The target was the signal recognition particle 19 kDa protein from Thermoprotei.

Target sequence: MAKRIIVWPEYFDSTLPRRYGRRVPKELAIPLPSAEDIVSACTSLGLTCEEVKDKKYPRTWYRSRGCIVIEVEEDNAKKSDIVKAIARELSSRKSKDLLI

Starting binder sequence: TTSTTTTIIIQIYQQFEIFQKVAEAFDEEQDELEDREEEVKERIKKGGGEGSEEDREELEELEERIEWNEEMQDFFEDALEKLRRILEKLLRET

A model of the two together, with the target as the first chain:
Amino acid sequence: MAKRIIVWPEYFDSTLPRRYGRRVPKELAIPLPSAEDIVSACTSLGLTCEEVKDKKYPRTWYRSRGCIVIEVEEDNAKKSDIVKAIARELSSRKSKDLLI
Amino acid sequence: TTSTTTTIIIQIYQQFEIFQKVAEAFDEEQDELEDREEEVKERIKKGGGEGSEEDREELEELEERIEWNEEMQDFFEDALEKLRRILEKLLRET
């Protein structure tokens, strides 16, 4: 059975404390990730995901970058595992982006 | 009706503030739970990677508490976003 998971760029943002929405340790986070970064990371991981621009993260809504809806095929897939996988992919990409 | 609309807007702000405080409490608990989880994982690593039965049971309990906490965070994130949308619509109509 497929299910839908919502992730926010704030989950991965190293500039935010957890009370503002960060869900991974700062060591796995990157500064100011965009929804586009997250969609690209999802695609590299083979996940089906879609950016939803009209939703705003409530605790930082004035800076909102939308959210990403991820469709998961497996009932026992944990959101936290998916979030950590995306964080690792984002961290890998940002190190390489320093060369651009 | 203007007075009624203003009362509704104030009530929504109050509900938003309450939900935000509850969400912050779960966020703070998340930090504590993850610190404890890291401590258990370090004990297992120090012991050669398997850990005792007590360590594995503690880790499983922490993972369950973390999952519950994350479900609560998801719930309040959704509720707060819905309240924000209602508030924006009401403010545009006034």

All structures and outcomes described here were computed, and none rests on a measurement.

The first candidate carried Q30Y in binder helix 1 with E77Q and L80W in helix 2, and scored below the starting design. Neither sequence could be placed reliably on the target, so contacts offered no explanation.

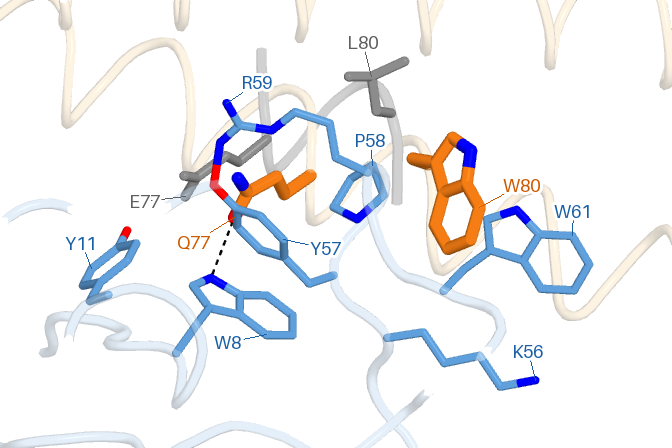
E77Q and L80W are shown near target W8, Y57, P58 and W61, with old side chains gray, new ones orange and target residues blue. Here and below, any dashes link polar atoms that lie close in one sampled model; the text counts only contacts that most of the models share.

Q73H, E77N and R84F, all in helix 2, also scored below the start. They removed an acid and a base and added ring side chains, but the binder's position stayed uncertain.

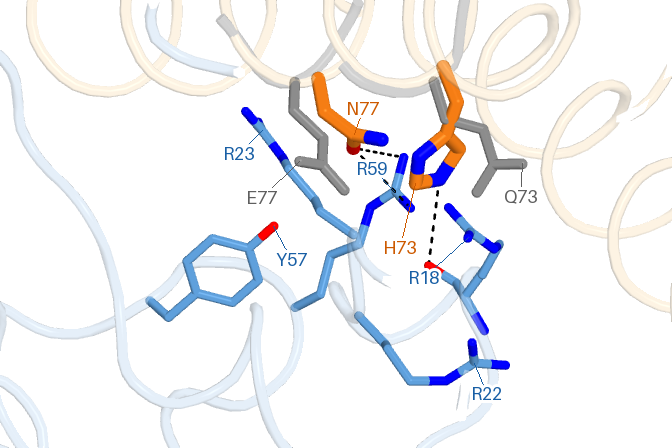
E77N and Q73H are shown near target R23, Y57 and R59, with the old binder overlaid on the new pose.

Pairing E77Q with E88D gave a candidate that scored below the start. Neutralizing one helix 2 acid and shortening another produced no dependable model of the complex.

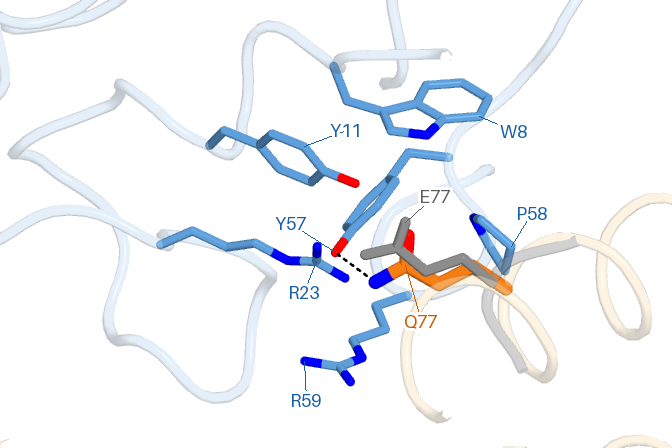
E77Q is shown among target Y11, R23, Y57 and R59.

With E70H and E81Q, the binder scored below the starting sequence. Helix 2 lost two carboxylates, but the pose was too uncertain to show whether either mattered.

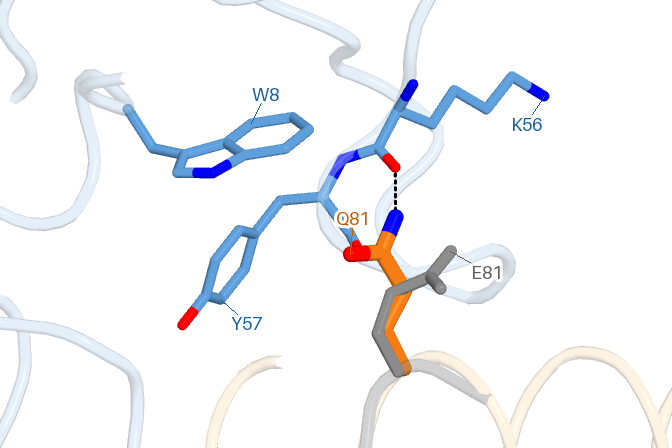
E81Q is shown near target W8, K56 and Y57, with the old binder overlaid on the new pose.

E34W and E81F together scored about level with the start, which was retained. Exchanging an acid for an aromatic residue on each helix did not settle the binder's placement.

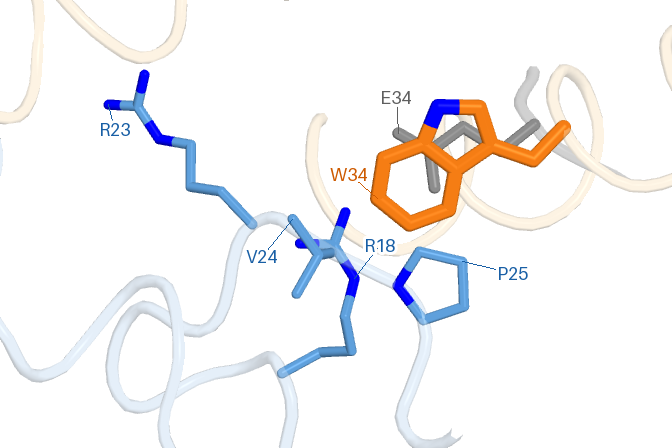
E34W is shown beside target R18, R23, V24 and P25.

The combination of E77Q and E81K scored below the start. It made helix 2 less negative, although without a trustworthy complex the drop could not be tied to any contact.

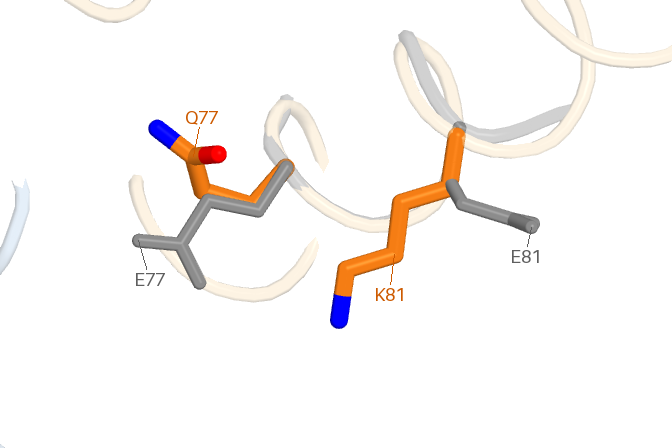
E77Q and E81K are shown with the old binder overlaid on the new pose and no target residue close enough to draw.

E81Y with R84N scored above the start and became the working design. The binder now had a well-defined pose, in which its Y81 lay against target W8, P58 and W61. Binder N84, a turn along helix 2, also touched W61 and hydrogen-bonded to the backbone of P58. A tyrosine ring plausibly suited this tryptophan and proline surface, and a short amide could meet the backbone without adding positive charge near a basic target. Neither substitution was tested alone, and the earlier candidate containing F81 suggested that a ring there did not guarantee a gain.

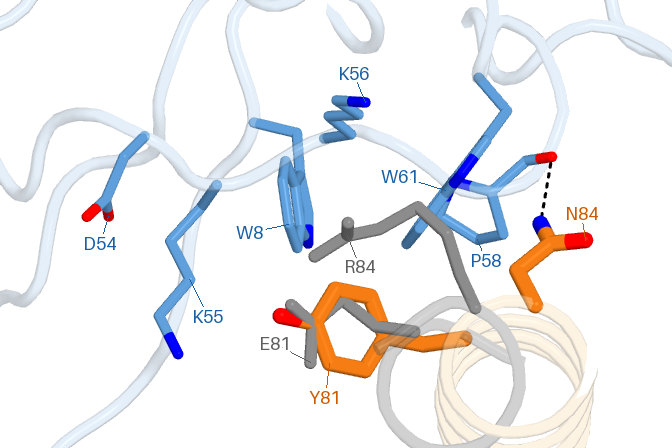
E81Y and R84N are shown against target W8, P58 and W61.

Adding E77Q, N84G and E88D produced a candidate that scored far below the working design, and the pose became unreliable. Binder E77 had formed a salt bridge with target R23 and hydrogen bonds with W8, Y11 and Y57. Binder N84 had bonded to the target backbone, and binder E88 had paired with target K56. Disturbing any of these could have contributed, as could glycine's tendency to weaken a helix.

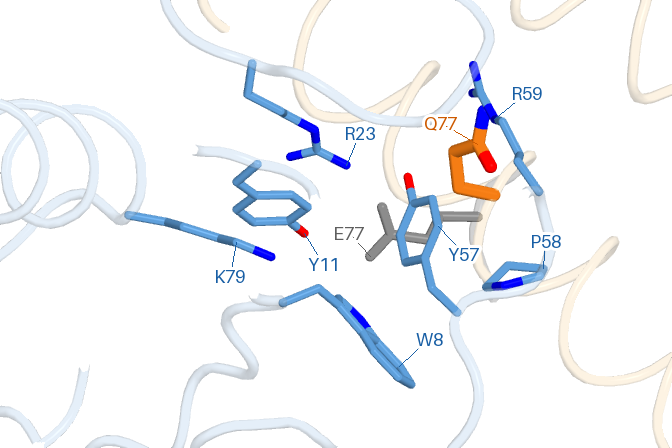
E77Q is overlaid on the earlier pose near target W8, Y11, R23 and Y57.

The candidate bearing L80R and Y81L likewise scored far below the working design and could not be positioned with confidence. Binder L80 had rested on target P58, where arginine may have brought unwelcome charge close to target R59. Leucine at binder position 81 also lacked the broad ring that had covered the target's tryptophans.

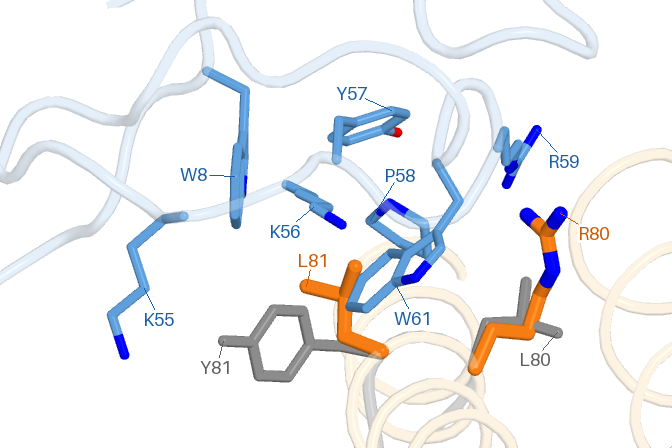
Y81L and L80R are overlaid on the earlier pose near target W8, P58, R59 and W61.

Q20F and L80M scored above the working design, and both were kept. On helix 1, Q20 had made no consistent contact, whereas F20 lay against target Y20 and R59. Binder M80 preserved the contact with target P58 and also reached R59. The gain probably reflected added packing around that arginine, from either helix or both.

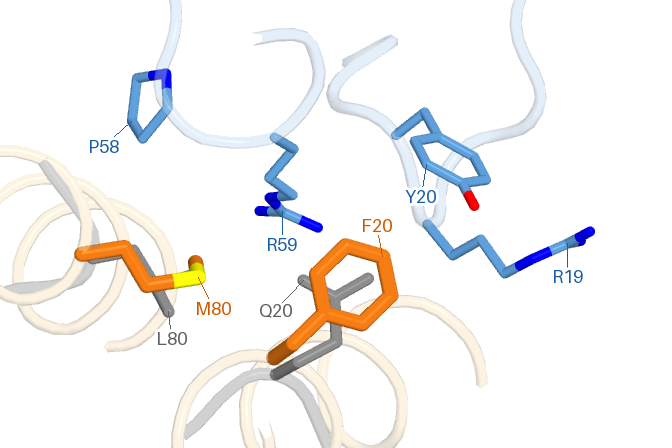
L80M and Q20F are shown with target R19, Y20, P58 and R59.

When D31Q and D74E were introduced, the candidate scored below the working design. Binder Q31 still touched target R18 but lost the salt bridge. Binder E74 kept its ion pairs with target R23 and K79 but no longer packed against K79. Elsewhere, binder Q73 and E77 gained contacts with target R59, while E77 lost target Y11 and binder M80 lost target P58. Either the missing charge or this rearrangement along helix 2 could have been responsible.

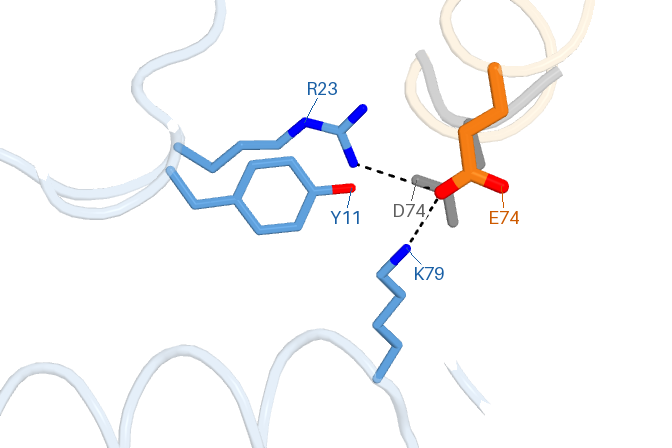
D74E is shown with target Y11, R23 and K79.

D74A, combined with the reversion M80L, scored far below the working design and left no reliable pose. Alanine could not replace the salt bridges from binder D74 to target R23 and K79. Because L80 had been compatible with a defined pose earlier, loss of the acid was the likelier cause, though methionine's contact with target R59 may also have mattered.

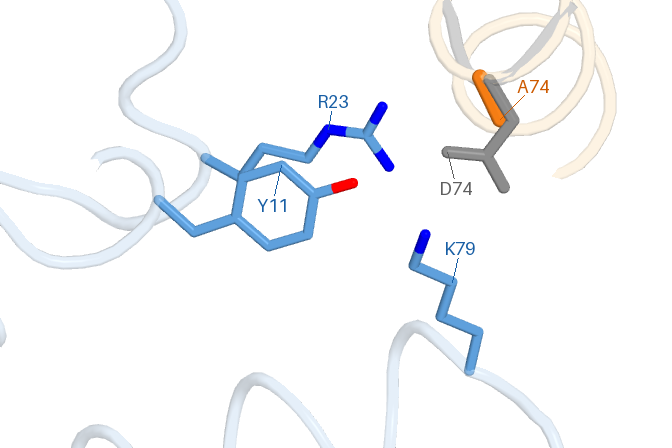
D74A is overlaid on the earlier pose near target Y11, R23 and K79.

A candidate with D31E and E77D scored above the working design and replaced it. Binder E31 retained the packing and salt bridge with target R18. The shorter D77 gave up target Y11 but kept its contacts with R23, Y57 and P58 and added a salt bridge to R59. Binder E67 also came to touch target K78. An acid shared between the target's arginines may have helped, but its effect was not isolated.

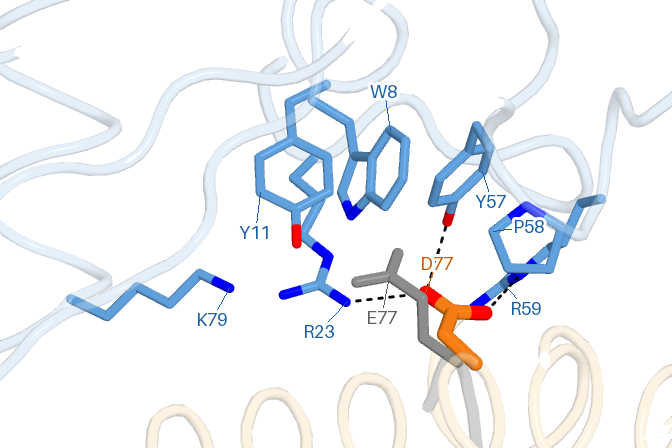
E77D is shown among target Y11, R23, Y57, P58 and R59.

E34L with D77N scored far below the working design, and the binder's placement became uncertain. The substitutions removed the charges that had paired binder E34 with target R18 and binder D77 with target R23 and R59. Asparagine is close to aspartate in shape, so any harm at position 77 probably came from lost charge. Every candidate with an amide there had scored below its parent, though always alongside other substitutions.

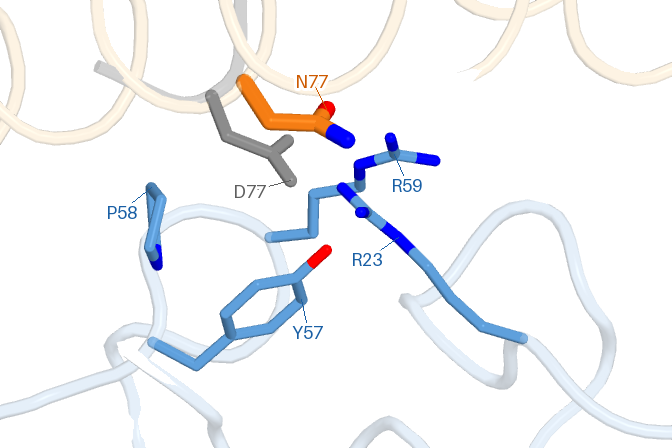
D77N is overlaid on the earlier pose near target R23, Y57, P58 and R59.

The single substitution D27A in helix 1 scored above the working design and was carried forward. Aspartate had touched target R18 without forming a salt bridge, and alanine kept that contact. Binder Q73 gained packing on target R23 and a hydrogen bond to R59, while binder E67 lost target K78. Alanine may have stabilized the helix or avoided the cost of partly burying an unpaired carboxylate.

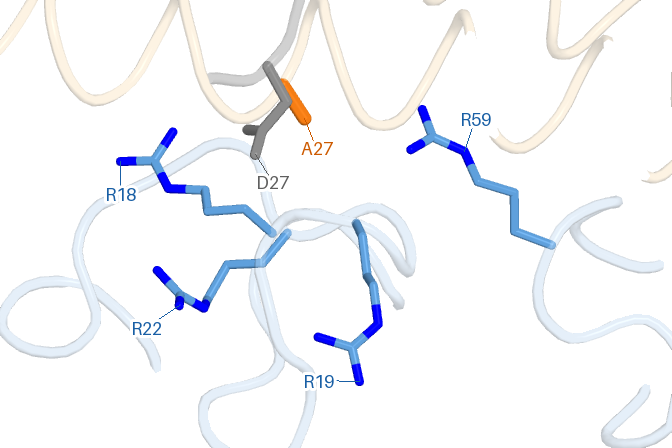
D27A is shown near target R18, R19, R22 and R59.

Together, E24A, Q30L and E34Q in helix 1 scored above the working design and were adopted. Binder A24 touched target R19 as the glutamate had. Binder L30 packed against target R23, where Q30 had only grazed R18 and R23. Binder Q34 traded the salt bridge with target R18 for hydrogen bonds to R18 and the R23 backbone. Closer packing and backbone bonding may have outweighed both that loss and a new like-charge approach of binder K41 to target K84.

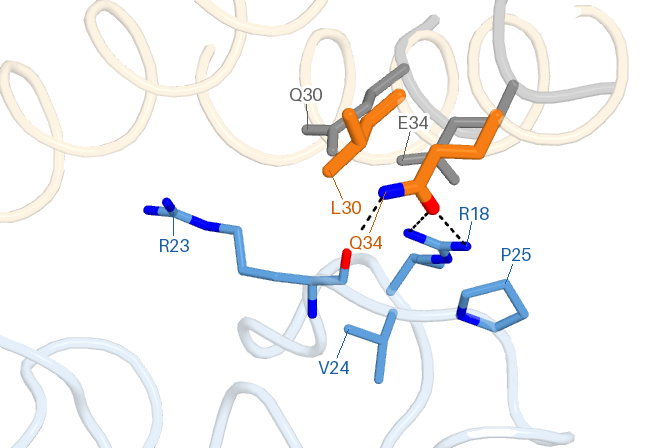
E34Q and Q30L are shown beside target R18, R23, V24 and P25.

This candidate was the best overall, scoring far above the start with a confidently predicted interface. It carried Q20F, E24A, D27A, Q30L, D31E, E34Q, E77D, L80M, E81Y and R84N.

Final binder sequence: TTSTTTTIIIQIYQQFEIFFKVAAAFAEELEELQDREEEVKERIKKGGGEGSEEDREELEELEERIEWNEEMQDFFDDAMYKLNRILEKLLRET

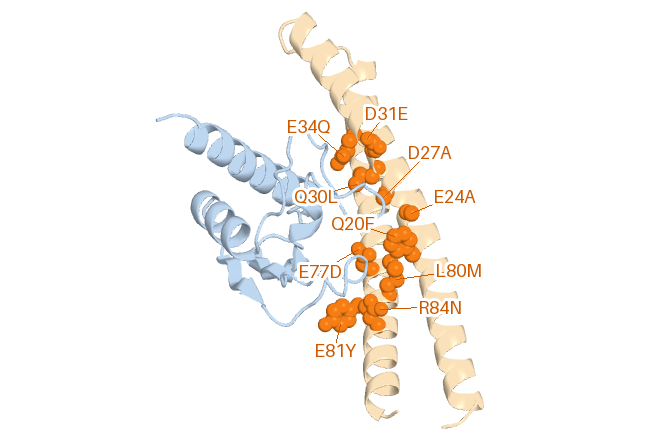
The whole final complex is shown with the target pale blue, the binder pale orange and side chains that differ from the start as orange spheres.

The predictions favored a helix 2 that offered acids to the target's basic residues and packing groups to its proline and tryptophan patch, although most evidence came from combined substitutions. Aspartate was preferred at binder position 74, facing target R23 and K79, and at 77, facing target R23, Y57 and R59. Methionine at binder position 80, tyrosine at 81 and asparagine at 84 suited the surface around target W8, P58 and W61. Binder E37, E63 and E88 added flanking salt bridges to target K84, K78 and K56, respectively.

On helix 1, the predictions favored packing against the target loop from R18 to R23, with phenylalanine at binder position 20, alanine at 24 and 27, leucine at 30, glutamate at 31 and a hydrogen-bonding glutamine at 34. An acid was therefore not needed beside every target arginine. The changes to avoid, as modelled, were neutralizing binder position 74 or 77, lengthening the acid at 74, placing arginine at 80, removing the ring at 81 and putting glycine at 84.